# Designing a minibinder for a Rhodobacterales cell wall hydrolase

The target is a cell wall hydrolase from Rhodobacterales, or possibly one domain of it. Its binding site combines positively charged loops with an aromatic patch.

Target sequence: MRVLTSAPTTSLRPKPRGQDRTIPSISYTRKWVASQPAATGGAEWLCLTEALYFEARGESVKGQVAVAEVILNRVDSRKFPNSVCAVVNQGTGKKHRCQFSYTCDGKAEVVNEPAAYRNVGKIARALLDGAPRNLTMGAAYYHNHTVRPSWSRVFTRTASVDGHYFYR

Starting minibinder: DRLKTFKEYPKLYKKLKKRAKKMAKERGKDELTEEDEVDYLMPFIVELEEQPDPDFDEEDYKEMDEFLKKIA

In silico complex, binder last:
């Protein structure tokens, strides 16, 4: 009667129709991204998608999710603006103050890799829809492992993904 | 603590305090306490190291580095 204890929990049935509002769950694979429907959204989705494309399009899926987590962790923090568009555009319009360099580099922002853009858009959609942020443990800062910024010593390292260190 | 250490650098503290108050106003926050000012300054300090600001001279960056070492 208790043979159920031997069944993997991952064999559970898909959720019923009334449960299709289940918070999305991200797998950090290209296969999972490919399986996601084409993504759309308003300004917040567009801002997040553009940030991921220009900052992280060359990273693995896991790296792209980690960068997206940082942006959303900032939105949740009282230390940062409270919207994605405000976070990614911090300092735009002031000389030498841009939080994300693509917003101030003086170049027309051109999407030369439409497939990469669509893929980060799917990641952005899932996280904006509430996918758990399991990679960075609330990190709000990161840097490439080839540099050693002075500020990194005053924060807690919480993750390492694709040659980047993440800090809370 | 960080606030006490920060006040050891009065020129730098004054500059950063103005920026923290401006950032808080842009977010609709009430008048900051001194503790809140320190909280608002940490993201800006990261920003300054990532994208140097010409309003901050070489001495300001040296003091910032010393501050960061003391609170590390």
């Amino acid at each position: 009667m208790r043979v159920l204890t031997s069944a993997p929990t991952t064999s559970l049935r898909p959720k019923p129709r009334g449960q299709d509002r289940t918070i999305p769950s991200i797998s950090y694979t290209r296969k999972w991204v490919a399986s996601q429907p084409a993504a759309t959204g308003g300004a917040e989705w567009l801002c997040l998608t553009e940030a991921l494309y220009f900052e992280a399009r060359g990273e693995s899926v896991k790296g792209q999710v980690a960068v997206a987590e940082v942006i959303l962790n900032r939105v949740d923090s009282r230390k940062f603006p409270n919207s994605v568009c405000a976070v990614v555009n911090q300092g735009t319009g002031k000389k030498h103050r841009c939080q994300f360099s693509y917003t101030c580099d003086g170049k027309a922002e051109v999407v030369n890799e439409p497939a990469a853009y669509r893929n980060v858009g799917k990641i952005a959609r899932a996280l904006l829809d509430g996918a758990p942020r399991n990679l960075t443990m609330g990190a709000a800062y990161y840097h490439n492992h080839t540099v050693r910024p002075s500020w990194s010593r005053v924060f807690t390292r919480t993750a390492s993904v694709d040659g980047h260190y993440f800090y809370r | 603590d960080r606030l006490k250490t920060f006040k050891e650098y009065p020129k730098l503290y004054k500059k950063l305090k103005k920026r923290a108050k401006k950032m808080a106003k842009e977010r609709g926050k009430d008048e900051l306490t001194e503790e809140d000012e320190v909280d608002y300054l940490m993201p800006f300090i990261v920003e300054l190291e990532e994208q140097p600001d010409p309003d901050f001279d070489e001495e300001d960056y040296k003091e910032m580095d010393e501050f960061l070492k003391k609170i590390a």

The binder has 72 residues, so any higher residue number belongs to the target. Its third helix runs from target R78, K79 and F80 across Y141, W151 and F155, and the following loop meets H96 to C98. Each design edits the template, meaning the best binder so far. Every structure and outcome here is a computed prediction, not a laboratory measurement.

## 1. R27→K/P43→Y/I45→V

Benchmarked against the template, R27→K/P43→Y/I45→V ranks lower for predicted binding. In the template, R27 hydrogen-bonds to the backbone of target K79, P43 rests against K79 and F80, and I45 has no steady contact. The variant cannot be placed reliably, so the responsible edit is unknown, and none is kept.

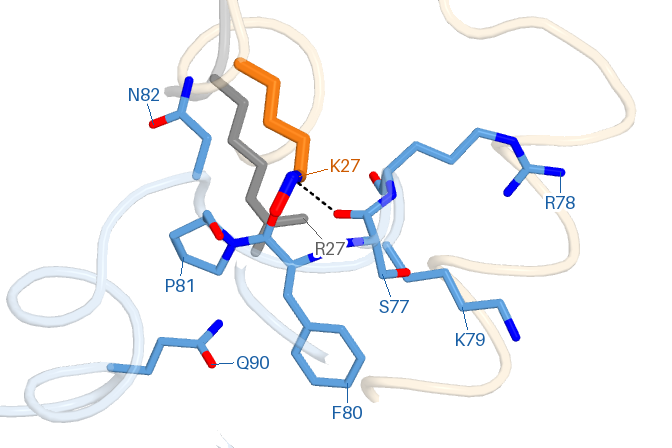
R27→K beside target K79, F80 and P81, with the old side chain gray, the new one orange and target residues blue. Dashes in these pictures mark polar contacts in a single prediction; the discussion ignores those that don't recur across predictions.

## 2. P43→I/D55→E

Predicted binding by P43→I/D55→E surpasses the template's, and both edits carry forward. I43 keeps proline's contacts with target K79 and F80, while loop position 55 stays free. Salt bridges appear from binder D39 to K79 and from D65 to R153. Isoleucine plausibly offers more nonpolar surface and a more regular helix, though its effect is not isolated.

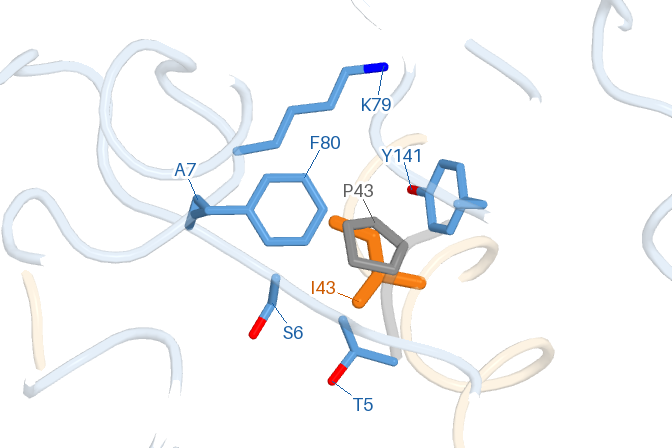
P43→I beside target K79, F80 and Y141.

## 3. E47→R/P52→E/A72→E

If E47→R/P52→E/A72→E goes ahead, the template is expected to be roughly matched as a binder. R47 trades a faint contact with target R97 for hydrogen bonds to Q90 and Q99, E52's backbone bonds to H96, and terminal E72 pairs with R153. However, binder Q51 stops packing against R97 and C98, perhaps offsetting these gains. The template stays.

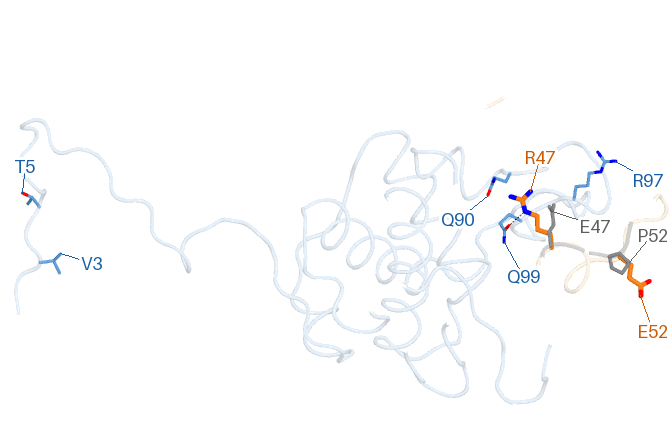
E47→R and P52→E near target Q90, R97 and Q99.

## 4. V46→L

For V46→L, predicted binding is far weaker than the template's. V46, in the third helix, nestles among target Y141, W151 and F155, whereas the leucine variant finds no dependable pose. Both side chains are hydrophobic, so this pocket probably selects for size and shape. Valine stays.

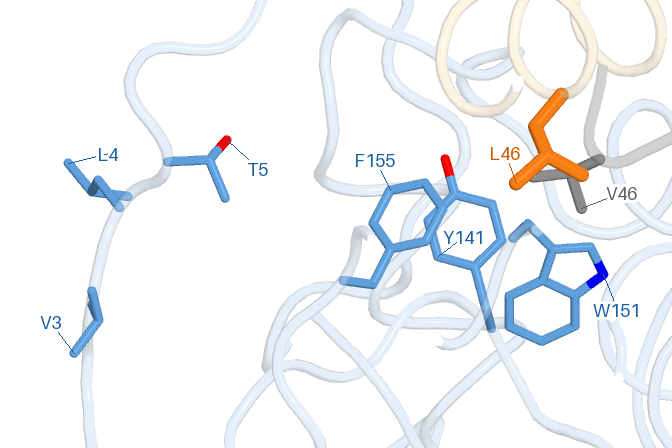
V46→L among target Y141, W151 and F155.

## 5. Y40→W/I43→M/E50→D

With Y40→W/I43→M/E50→D in place, the binder is predicted to bind about as before. W40 grazes target K79 and D50 hydrogen-bonds to W151, where their predecessors had no steady contact. M43 keeps F80 but loses K79, and binder D39's bridge to K79 also disappears. The changes seem to cancel, and none is retained.

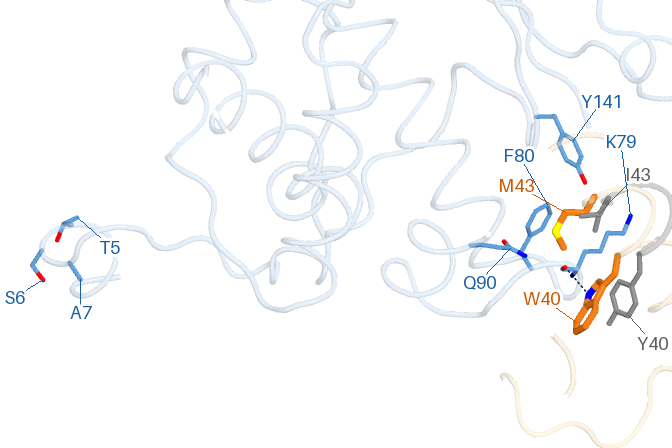
I43→M and Y40→W near target K79 and F80.

## 6. Q51→R

Against the template, Q51→R ranks higher for predicted binding and is adopted. Q51, in the loop after the third helix, lies along target H96 to C98. Arginine keeps the hydrogen bond to C98's backbone, gives up the other contacts and reaches S101, while binder D53 settles against H96. Reach may matter more than charge here, although the contacts only partly explain the gain.

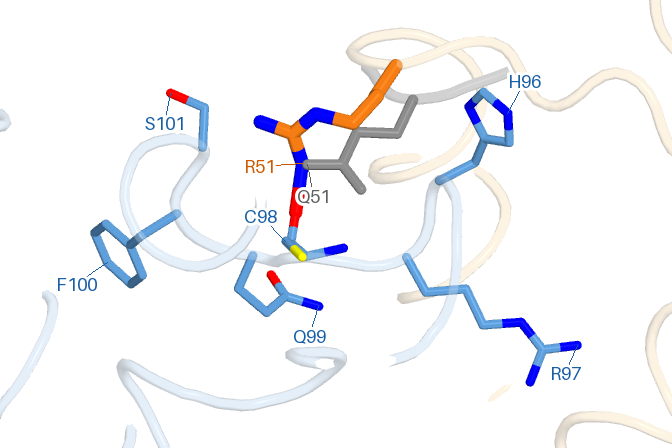
Q51→R beside target H96, R97, C98 and S101.

## 7. V46→L/E49→I

Modelled binding by V46→L/E49→I trails the template's by a wide margin, and the interface becomes uncertain. Binder E49 hydrogen-bonds to the backbone of target S150 and W151, which isoleucine's side chain cannot do. Since V46→L is damaging alone, this discarded design says little about position 49.

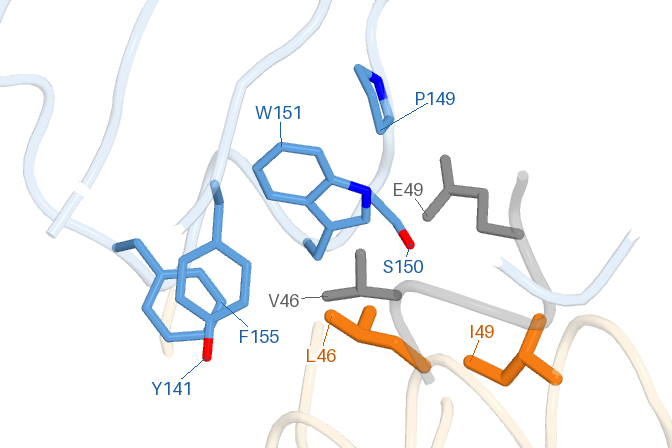
V46→L and E49→I near target Y141, S150, W151 and F155.

## 8. Y40→R

If Y40→R goes ahead, the template is predicted to remain much the better binder. Y40 only brushes target K79, yet arginine leaves no credible pose. Tryptophan is tolerated here in design 5, so positive charge beside target R78 and K79 is a likely cause. Tyrosine stays.

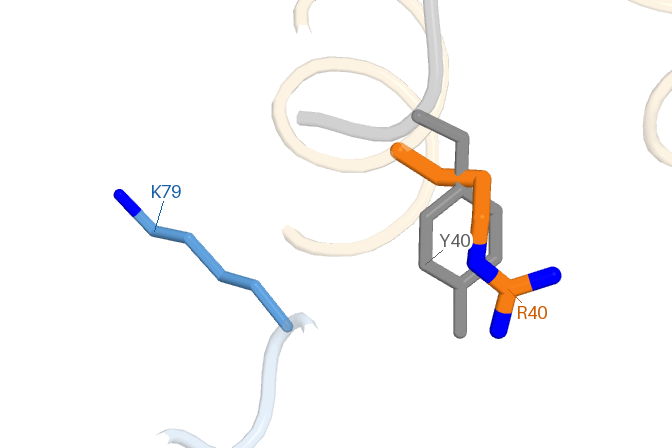
Y40→R beside target K79.

## 9. R2→E/E47→L/E50→T

For R2→E/E47→L/E50→T, computed binding is far weaker than the template's. Binder R2 donates a hydrogen bond to target V154's backbone, E47 lies against R97, and E50 skims Y142 and W151. Losing that donor and acids near a basic loop could both hurt, but the variant's placement is too uncertain to tell. It is dropped.

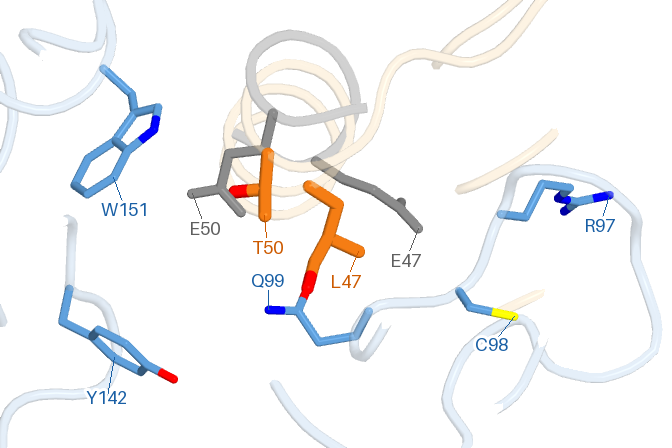
E47→L and E50→T near target R97, Y142 and W151.

## 10. D39→W

With D39→W in place, the binder is predicted to bind much more loosely. D39, in the third helix, forms a salt bridge with target R78 and lies against K79. Tryptophan removes the charge and adds bulk, either of which could explain why no convincing pose emerges. Aspartate stays.

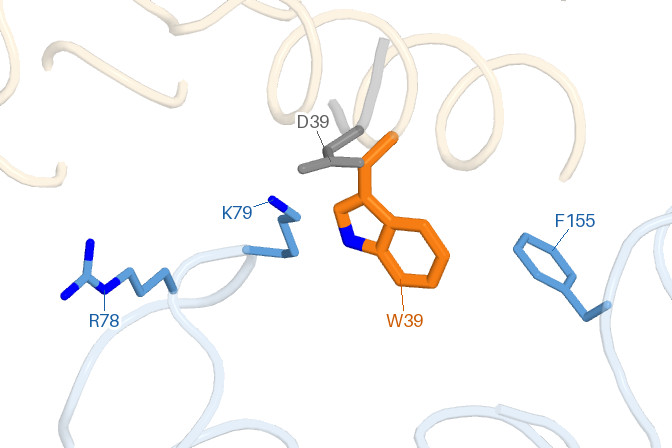
D39→W near target R78, K79 and F155.

## 11. P10→R/R19→K/E50→D

Benchmarked against the template, P10→R/R19→K/E50→D ranks far lower for predicted binding and is discarded. Binder P10 has no steady target contact, R19 leans on target R97 despite their like charges, and E50 is only faintly engaged. No reliable pose results. Design 5 tolerates D50, which tentatively points to the second-helix edits, but the contacts supply no clear cause.

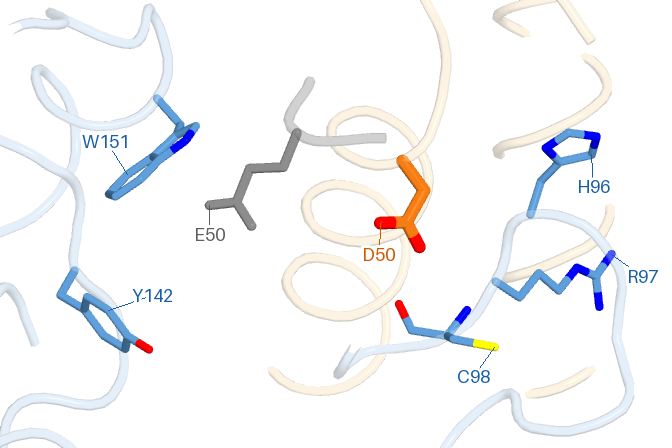
E50→D, laid onto the template's pose, near target Y142 and W151.

## 12. R27→K/E35→L/V46→R

Predicted binding by R27→K/E35→L/V46→R falls far behind the template's, with no trustworthy pose. The edits shorten the residue contacting target K79 to P81, remove binder E35's salt bridge to R78, and put a long, charged chain where valine meets the aromatic pocket. Any could contribute, and none is kept.

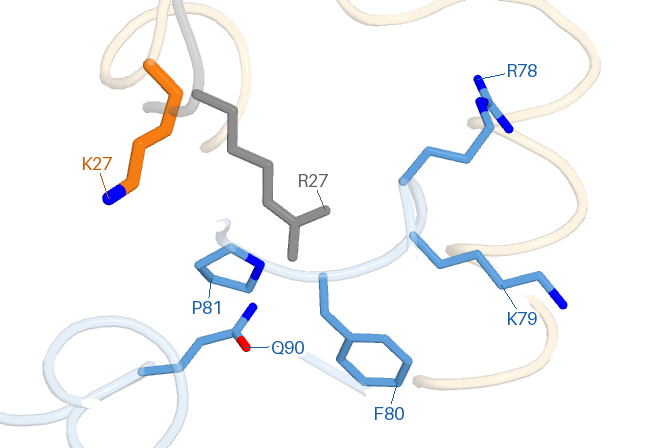
R27→K, laid onto the template's pose, beside target K79, F80 and P81.

## 13. M23→Y/L41→M/I71→V

If M23→Y/L41→M/I71→V goes ahead, the template is expected to be outperformed, so all three carry forward. In the second helix, M23 only grazes target Q90, whereas Y23 hydrogen-bonds to Q90 and K79's backbone. Position 41 stays out of contact, and V71 touches target V154 more lightly than isoleucine. Tyrosine's hydroxyl is the likeliest contributor, though it is not tested alone.

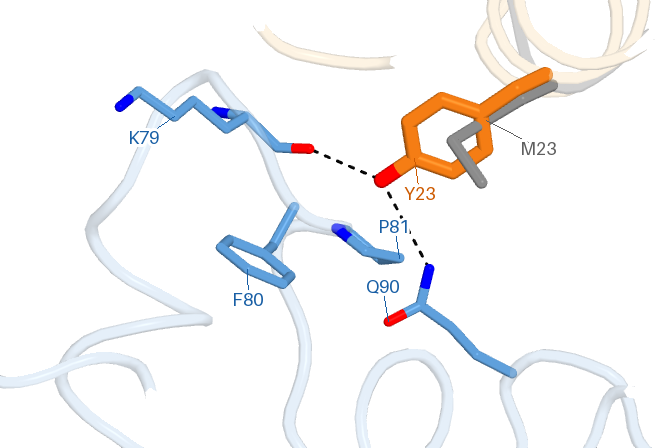
M23→Y beside target K79, F80, P81 and Q90.

## 14. D36→Y/I43→W/A72→Y

For D36→Y/I43→W/A72→Y, modelled binding is far weaker than the template's. Large rings replace an acid paired with target R78, the isoleucine against K79 and F80, and the alanine against R153. No firm pose remains. As with tyrosine in design 1, a ring may crowd position 43, but the lost salt bridge is also suspect. The template stays.

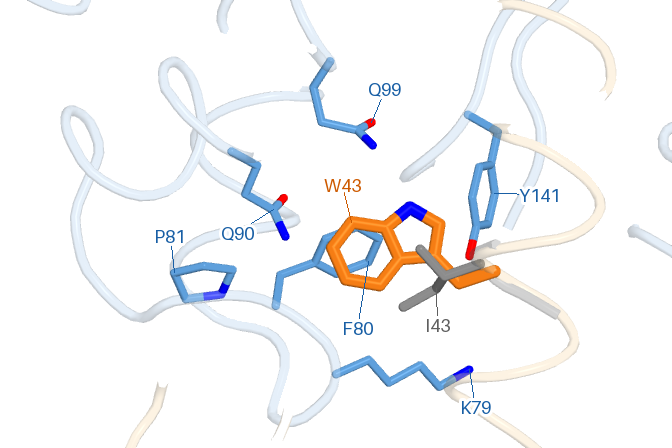
I43→W, laid onto the template's pose, near target K79, F80 and Y141.

## 15. K29→I/I43→M/E47→W

With K29→I/I43→M/E47→W in place, the binder is predicted to bind more loosely. Position 29 stays clear of the target, and W47 packs against target Q90 and Q99 instead of R97. As in design 5, M43 loses K79 and binder D39's bridge to K79 vanishes. Binder E26 also loses K94, and new bridges from D53 and E55 to R97 apparently do not compensate. Nothing carries forward.

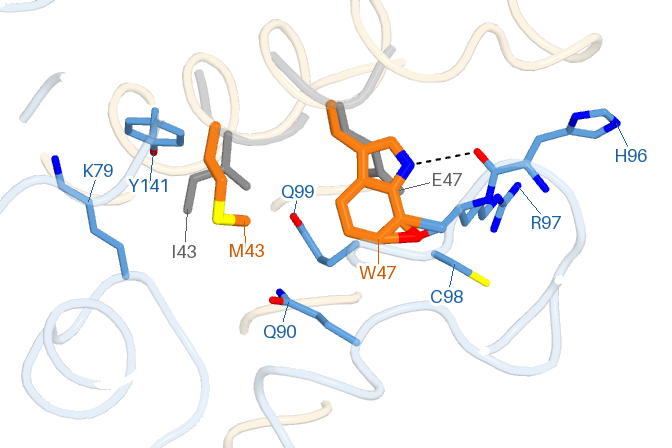
E47→W and I43→M near target K79, Q90, R97 and Q99.

## 16. K22→E/D60→E/D65→M

Against the template, K22→E/D60→E/D65→M ranks higher for predicted binding and replaces it. Binder K22 sits near target K94, a like charge, whereas E22 forms a salt bridge with R97. In the last helix, position 60 remains free and M65 exchanges a hydrogen bond to target S150 for packing. Turning repulsion into attraction is a plausible explanation, though the edits are not separated.

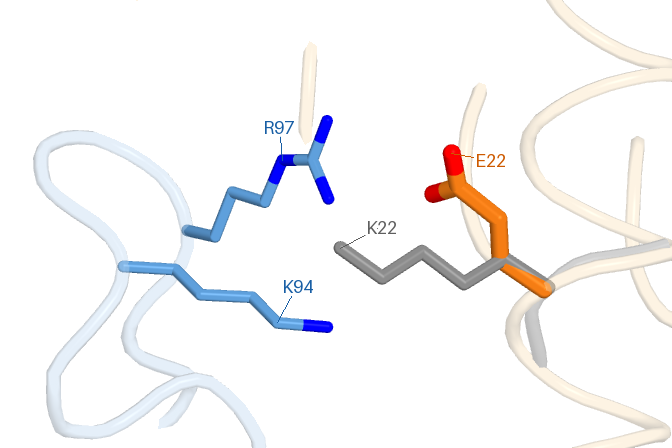
K22→E near target K94 and R97.

## 17. Y23→W/E55→R/M65→F

Predicted binding by Y23→W/E55→R/M65→F trails the template's substantially. W23 packs against target F80, P81 and Q90 but loses tyrosine's hydrogen bonds, and binder R27 loses its bond to K79's backbone. R55 replaces a salt bridge to R97 with a like-charge encounter, while F65 still rests on S150. The polar losses probably outweigh the added packing, and the template stays.

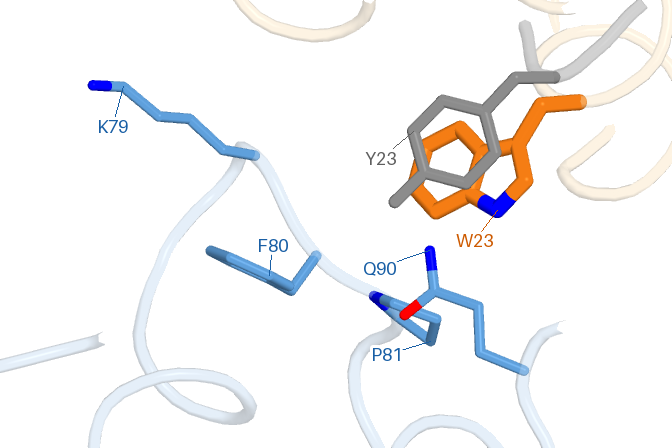
Y23→W beside target K79, F80, P81 and Q90.

## 18. Y23→W/M42→I

If Y23→W/M42→I goes ahead, the template is predicted to remain far the better binder. I42 keeps methionine's contact with target F155, but W23 again lacks tyrosine's hydrogen bonds, and binder R27 loses its bonds to the backbone of R78 and K79. The repetition implicates tryptophan without isolating it. Neither edit is kept.

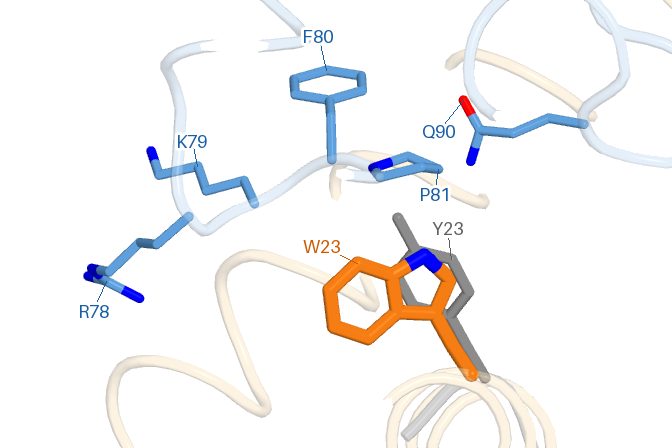
Y23→W near target R78, K79, P81 and Q90.

## What this target wants from a binder

The best binder is design 16, which carries K22→E/M23→Y/L41→M/P43→I/Q51→R/D55→E/D60→E/D65→M/I71→V. It is predicted to bind far better than the start, with a confidently modelled interface.

Final sequence: DRLKTFKEYPKLYKKLKKRAKEYAKERGKDELTEEDEVDYMMIFIVELEERPDPEFDEEEYKEMMEFLKKVA

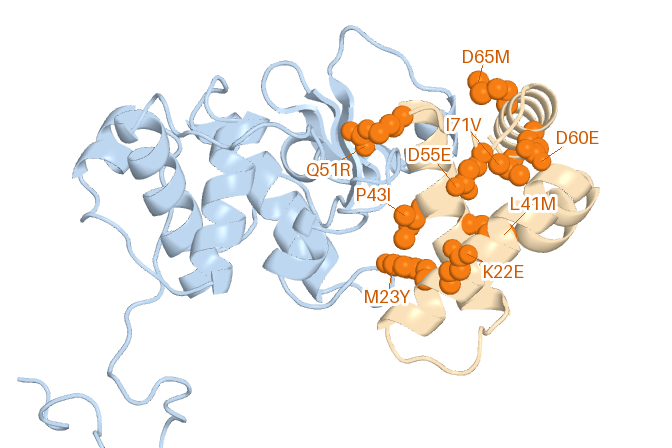
The final complex, with the target pale blue, the binder pale orange and side chains that differ from the start as orange spheres.

The predictions favor a closely fitted hydrophobic center on the binder: valine at 46 among target Y141, W151 and F155, with M42 on F155 and isoleucine at 43 against K79 and F80. Around it they favor acids facing the target's basic loops, with E35, D36 and D39 at R78, E26 at K94, and E22 and E55 at R97. Binder Y23, R27, E49 and R51 add hydrogen bonds to the target's backbone.

Single edits give the firmest guidance: the predictions favor arginine at 51 and disfavor leucine at 46, tryptophan at 39 and arginine at 40. More tentatively, they argue against rings at 43, tryptophan at 23 and lysine at 27, each seen only in combination.